Nanobody variants against a DUF721 domain-containing protein

The target was a DUF721 domain-containing protein: MRRPDAPPAPKTGGPAVPDPTPISQALAQHQGLARLGLLMQESQRRMALVAPALPGAMTRFVKPGPIDEDGWTLLAANAAVAAKLRQLQPRLEARLQEQGLQPSRVRIKVQQG

The starting nanobody, numbered sequentially like the target, was: QGQLVESGGGLVQPGGSLRLSCADAGSKRLVLLRGWYRQAPGKERELVARILSSDDIKYADFVKGRFTISRDNAKSTLYLQMNSLKPEDTAMYYCAKVVFKRGGGEEVYWGQGTRVTVSA

This is the structural model for those sequences.
């Protein structure tokens, strides 16, 4: 019988920062998922949440991009699409906030081929 | 900053039910995984259930359909509905979250726990 690995209990009110097990190891032990897979899933989820706020013709020219602790990137097919996305940016961020998603910041970049 | 407050524990008879809650006050950080762990006296802390940011759910084998994890993102609250409780479920139940760090890496945050006692 194998004991599950559990991290030590941290102190209340702040991050306990012992040398923590990397998320990929902890997830592999419990879930079998890699960090990259989790980040891609969250980016795709956010795309699904904001897509209805985009004009229908625009959706084909926007892809979900990277997410990190500072924000989430949308990739525009060209500069014209990016300019339109920048006009919508506050509405997209508000939509993420309304769903309780943090961070809610949206970055807009032109996809480079 | 990453404070987790559990509630909903208590004393219950075998076969009874409890609903645990975990409020995540004040955090604006990217959370990849939330879960419930438990620790019985003299034993190590073990996973009960976890939910990913994508709503992918995993339960420990001993749950056997008796518990349901859920969350309300708008309230930043995680739930564990526990049905058909058995004396062996007696433990301190902890809420946990995994937060994505700047520059890569992760931190695990724990609440203080809520006690569940199942006894006739």
């Amino acid at each position: 019988m194998r004991r599950p690995d559990a991290p030590p209990a941290p102190k209340t009110g702040g991050p306990a920062v012992p040398d923590p097990t990397p998320i990929s190891q902890a997830l592999a032990q419990h879930q079998g998922l890699a960090r990259l897979g989790l980040l891609m899933q969250e980016s795709q989820r956010r795309m699904a949440l904001v897509a209805p706020a985009l004009p229908g013709a625009m959706t084909r020219f926007v892809k979900p991009g990277p997410i990190d602790e500072d924000g989430w990137t949308l990739l525009a097919a060209n500069a014209a699409v990016a300019a339109k996305l920048r006009q919508l940016q506050p509405r997209l961020e508000a939509r993420l906030q309304e769903q309780g998603l943090q961070p809610s910041r949206v970055r807009i970049k032109v996809q480079q081929g | 900053q990453g404070q987790l407050v559990e509630s909903g524990g208590g004393l219950v008879q075998p076969g009874g039910s409890l609903r645990l809650s975990c409020a995540d006050a004040g955090s604006k950080r990217l959370v990849l995984l939330r879960g419930w762990y438990r620790q019985a006296p003299g034993k190590e802390r073990e996973l009960v259930a976890r939910i990913l940011s994508s709503d992918d759910i995993k339960y420990a084998d001993f749950v056997k359909g008796r518990f349901t994890i859920s969350r309300d993102n708008a309230k930043s609250t995680l739930y564990l509905q526990m049905n058909s409780l058995k004396p062996e479920d007696t433990a301190m139940y902890y809420c946990a979250k995994v937060v994505f760090k700047r520059g890569g890496g992760e931190e695990v945050y724990w609440g203080q726990g809520t006690r569940v006692t199942v006894s006739a």

All the structures and outcomes here were computed, and none was measured in an experiment.

Round 1 paired K28Y in the nanobody's CDR1 with L52Q in CDR2, and the modelled interaction got stronger. K28 had only grazed target Q102 and P103, whereas tyrosine rested against Q102. Glutamine at 52 kept leucine's contact with target L38 and traded target L33 for a hydrogen bond to Q41. The nanobody shifted, and its S54 lost a hydrogen bond to that same Q41. Glutamine may suit this partly greasy, partly polar spot, but the round could not separate the two mutations. Both went into the baseline, the best design so far.

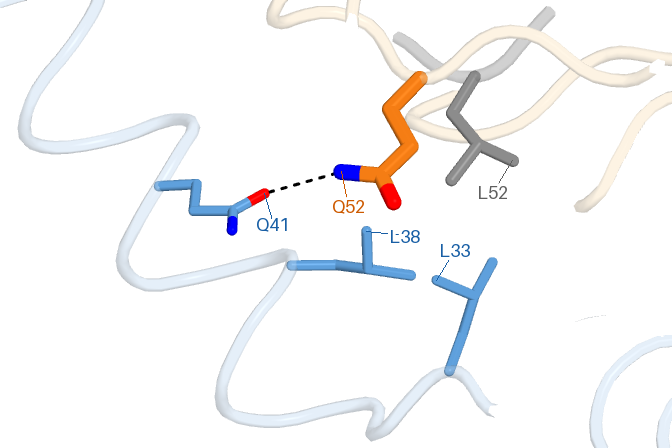
L52Q beside target L33, L38 and Q41, with the old side chain gray, the new one orange and target residues blue. The close-ups each come from a single predicted structure, whose polar contacts are dashed; the description keeps to bonds found in a majority of the models.

Round 2 combined S54N in CDR2 with F100I in CDR3 and ranked far worse. S54 had been at the fringe of target Q41 and R45, while F100 lay against target R35 and L38. The variant could not be placed reliably. Losing the broad aromatic ring is a plausible cause, though asparagine may have contributed. Neither mutation was kept.

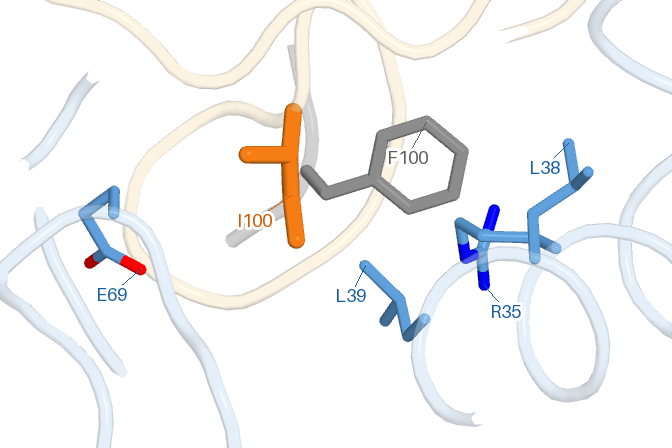
F100I with target R35, L38, L39 and E69.

In round 3, R50D in CDR2 gave a far poorer predicted binder. Arginine had leaned on target L33, and with aspartate no dependable arrangement emerged. A short, charged side chain probably cannot replace arginine's long hydrocarbon stem beside a leucine. The baseline stood.

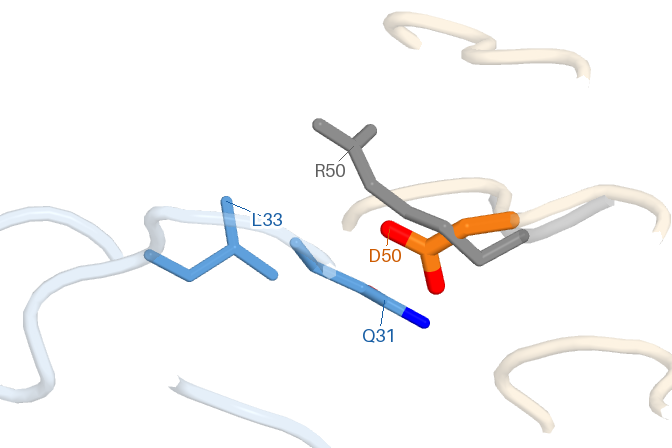
R50D laid onto the earlier design's pose, near target Q31 and L33.

Round 4 tried R102G in CDR3, which was predicted to bind much more weakly and was dropped. R102 had formed salt bridges with target D68 and D70 and a backbone hydrogen bond to E69, despite the like charge of target R107 nearby. Glycine removes the charge and loosens the backbone, and either effect could explain why the variant's position became uncertain.

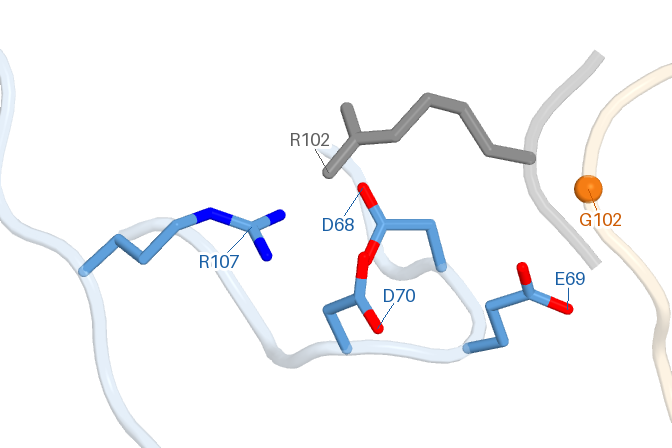
R102G with target D68, E69, D70 and R107.

With E106Q in CDR3, in round 5, the modelled interaction got much weaker. Glutamate had lain along target R35 and formed a salt bridge with it, while the variant had no clear binding mode. Glutamine is nearly the same size but neutral, so the charge was probably what mattered. E106 stayed.

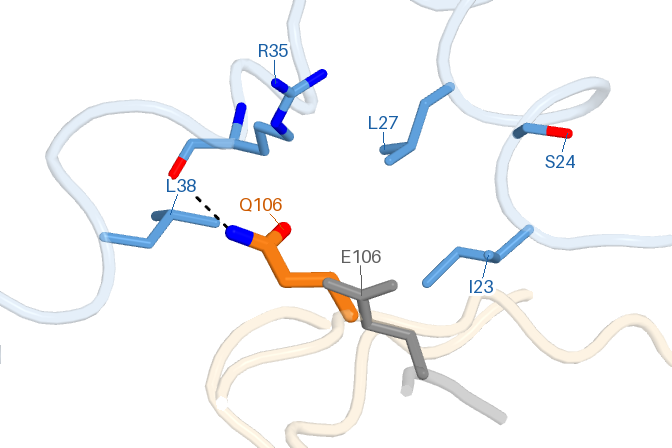
E106Q with target I23, S24, L27, R35 and L38.

Round 6, V31Q in CDR1, ranked far worse and was discarded. The contacts did not explain this, since valine had no consistent target partner and the variant yielded no trustworthy complex. Valine might help shape the loop.

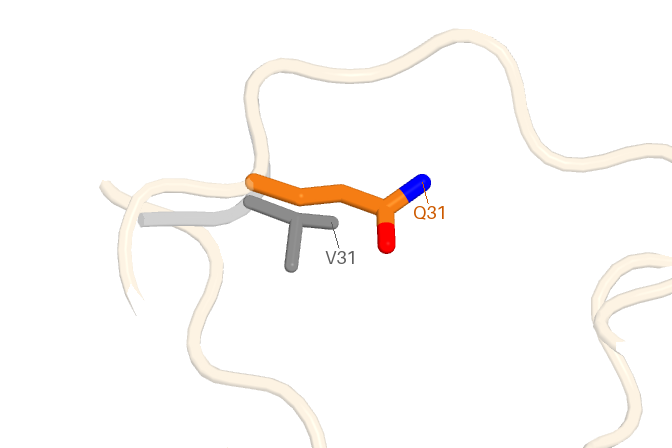
V31Q, with no target residue close enough to be drawn.

Round 7 made Y28W and Q52L, which together were predicted to destabilize the complex greatly. The baseline had Y28 against target Q102, and Q52 touching target L38 and hydrogen bonding to Q41. Leucine cannot make that bond, and the variant found no settled orientation. Yet the starting design had docked with leucine at 52, which casts suspicion on the bulky tryptophan too. The baseline was unchanged.

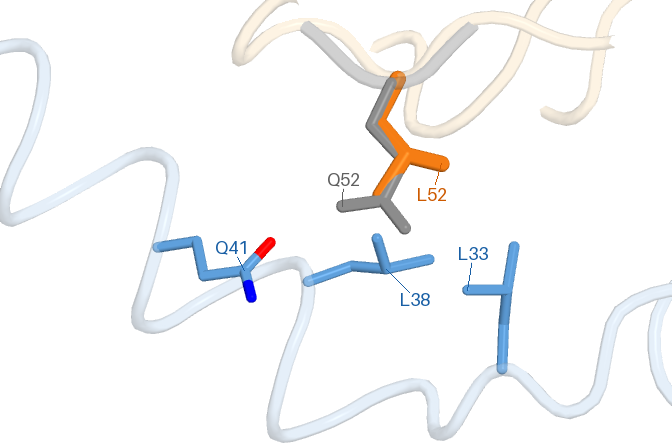
Q52L laid onto the earlier design's pose, beside target L33, L38 and Q41.

In round 8, V108T in CDR3 made a much poorer predicted binder. Valine had touched I23 in a target helix. Threonine has a similar shape but swaps a methyl for a hydroxyl, which presumably sits badly against a hydrophobic patch. Its own contacts could not be established, and valine was retained.

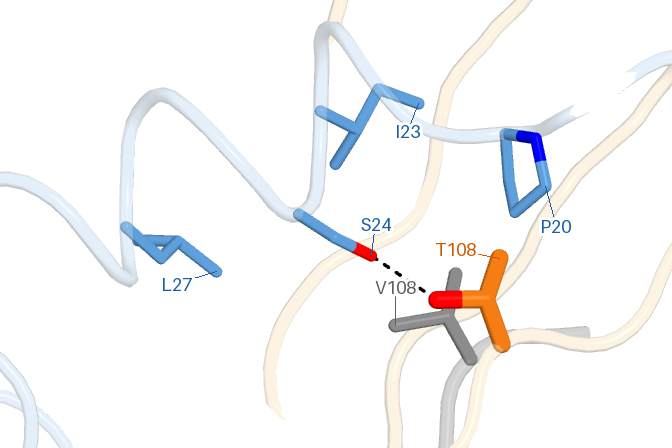
V108T with target P20, I23, S24 and L27.

Round 9 introduced L30F in CDR1, and the variant was predicted to bind far more weakly. Leucine had nestled against target I67, D68 and P103. Phenylalanine is also hydrophobic, but its rigid ring may be too large for that space. It produced no convincing fit and was set aside.

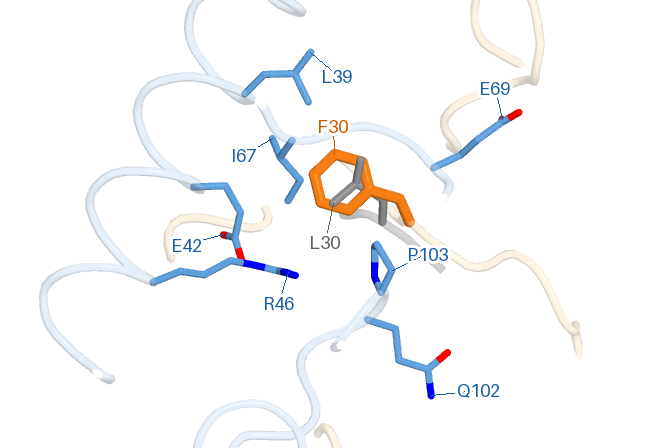
L30F among target residues including L39, I67 and P103.

Round 10 tried L30I at the same position and ranked far worse, again without a reliable placement. Isoleucine has leucine's volume but branches closer to the backbone, so the surface around target I67 and P103 seemed to select for shape as well as size. Leucine remained.

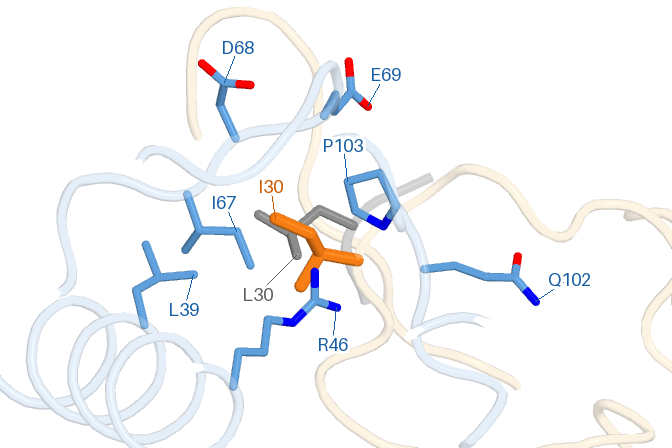
L30I among target residues including I67, D68 and P103.

In round 11, the nanobody took L33N in CDR1 and R50N in CDR2, and the modelled interaction weakened sharply. Its L33 had contacted target L27, Q31 and L33, and its R50 also met target L33. Two short amides would offer that largely hydrophobic patch little to rest on. With the geometry unresolved and the mutations paired, neither could be singled out, and both were dropped.

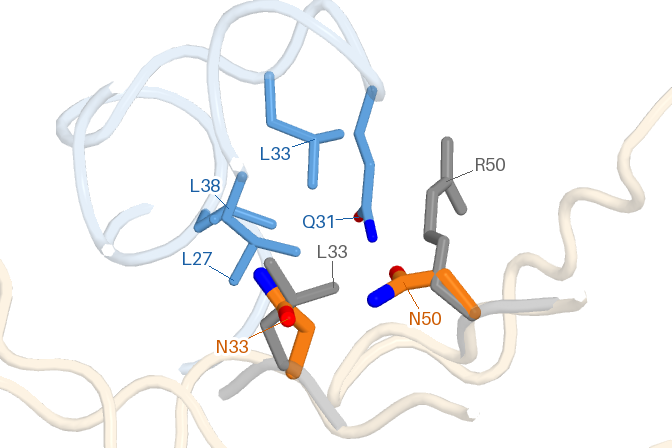
Nanobody L33N and R50N laid onto the earlier design's pose, with target L27, Q31, L33 and L38.

Round 12 put Y28Q and L30Y into CDR1, giving a far poorer predicted binder. Y28 had touched target Q102, and L30 target I67, D68 and P103, but where their replacements sat was unclear. Trouble with a ring at 30 would agree with L30F, although Y28Q may have added to it. The baseline held.

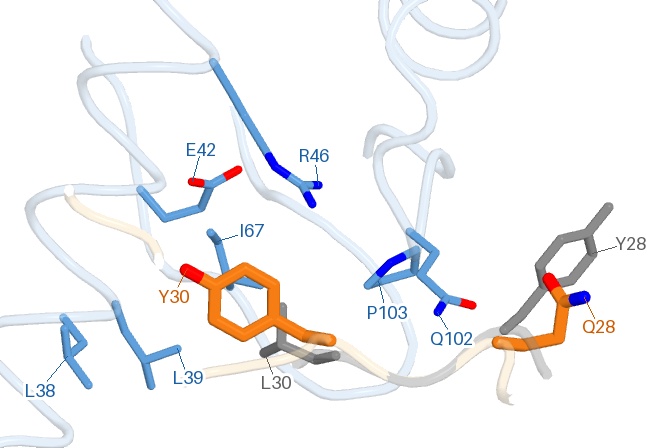
L30Y and Y28Q with target residues including I67, Q102 and P103.

The pair in round 13, L32N in CDR1 and Q52W in CDR2, was predicted to destabilize the complex severely. L32 had covered L38, L39 and E42 on a target helix, where Q52 also met L38 and Q41. No credible docking remained, perhaps because asparagine removed hydrophobic surface, or because tryptophan crowded the helix. Neither went forward.

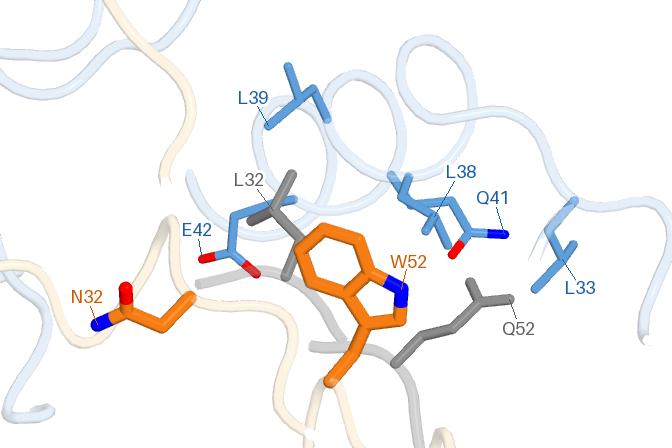
Q52W and L32N with target L33, L38, L39, Q41 and E42.

Round 14 combined Y28R with F100V and ranked worse. Arginine lost tyrosine's contact with target Q102 and found no lasting substitute. Valine touched target L39 and D68, where phenylalanine had touched R35 and L38. As the nanobody moved, its L33 and V98 reached target L38, but its K101 lost a backbone hydrogen bond to target R35. A smaller residue at 100 may support CDR3 less well, though that effect was not isolated. The pair was rejected.

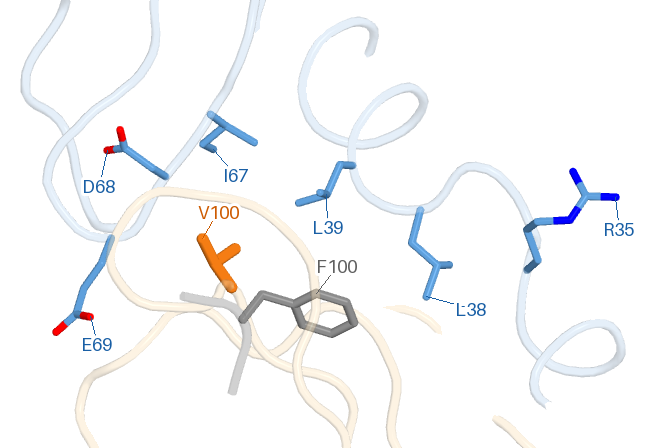
F100V with target R35, L38, L39, I67, D68 and E69.

Round 15 changed two CDR3 neighbors, V108S and Y109Q, and predicted binding became much weaker. V108 had sat on target I23, whereas Y109 had no regular partner. The variant's placement was too uncertain to interpret. A cost for polarity at 108 would match V108T, without ruling out a part for Y109Q. The baseline stayed as it was.

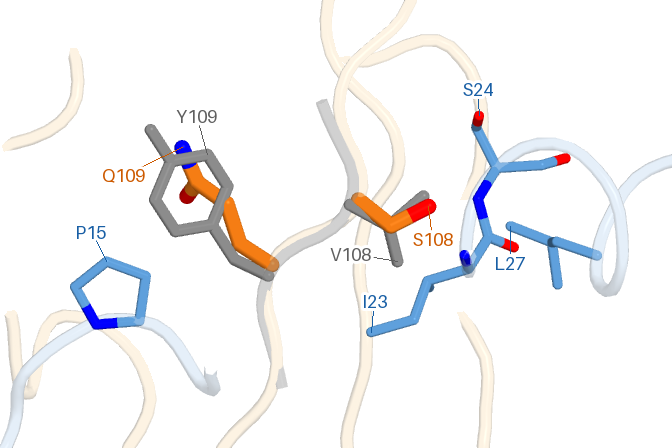
V108S and Y109Q laid onto the earlier design's pose, near target P15, I23, S24 and L27.

Round 16 made S53L in CDR2, which was predicted to stabilize the complex. Serine had made a hydrogen bond to target E42 and a backbone hydrogen bond to target R45. Leucine gave these up and lay against E42 instead. The nanobody resettled, with F100 gaining target L39, D68 and E69, while L30 lost target D68 and L32 lost target L38 and L39. Exposed hydrogen bonds compete with water, so the new packing may have been worth more. This became the baseline.

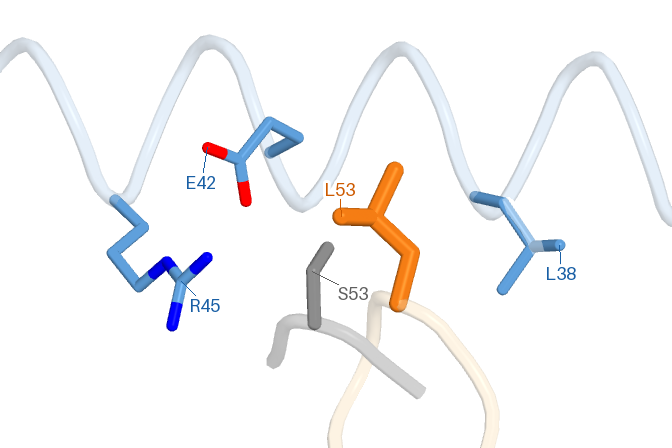
S53L with target L38, E42 and R45.

In round 17, Y28K restored the starting residue in CDR1, and the design was predicted to bind more tightly. Tyrosine had rested on target Q102, while lysine only brushed Q102 and P103, and the nanobody shifted again. These contacts did not account for the gain, although a flexible, charged residue may be more comfortable at the edge of the interface. The mutation was kept.

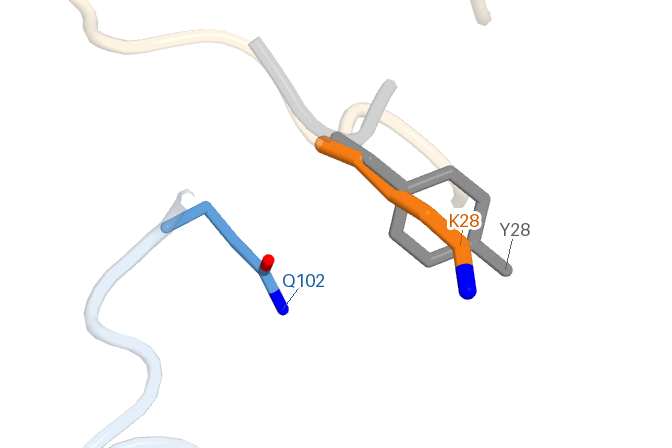
Y28K beside target Q102.

That design was the best overall. It differed from the start only by L52Q and S53L and ranked far better, although its interface was predicted with only moderate confidence. Its sequence was: QGQLVESGGGLVQPGGSLRLSCADAGSKRLVLLRGWYRQAPGKERELVARIQLSDDIKYADFVKGRFTISRDNAKSTLYLQMNSLKPEDTAMYYCAKVVFKRGGGEEVYWGQGTRVTVSA

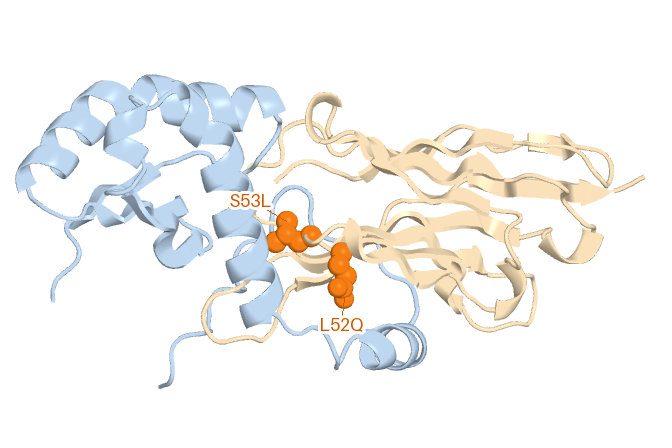
The final complex, with the target pale blue, the nanobody pale orange and side chains that differ from the start as orange spheres.

So what did this target want from a binder? In CDR3, the predictions favored matched charges, with R102 facing target D68 and D70, and E106 facing target R35. They also favored nonpolar valine at 108, near target I23 and L27. Aromatic F100 spanned target R35, L39, D68 and E69, though its replacements were tested only alongside other mutations.

In the other loops, the predictions favored leucine at 30 against target I67 and P103, long-chained arginine at 50, which ended up beside target H30, and leucine at 53 against target E42. With less direct evidence, they supported glutamine at 52 beside target L38 and leucines at nanobody positions 32 and 33. At 28, lysine was preferred to tyrosine once L53 was present. They argued against neutralizing R102 or E106, putting a ring or a differently branched side chain at 30, and making V108 or V31 polar, even though V31 had no lasting contact with the target.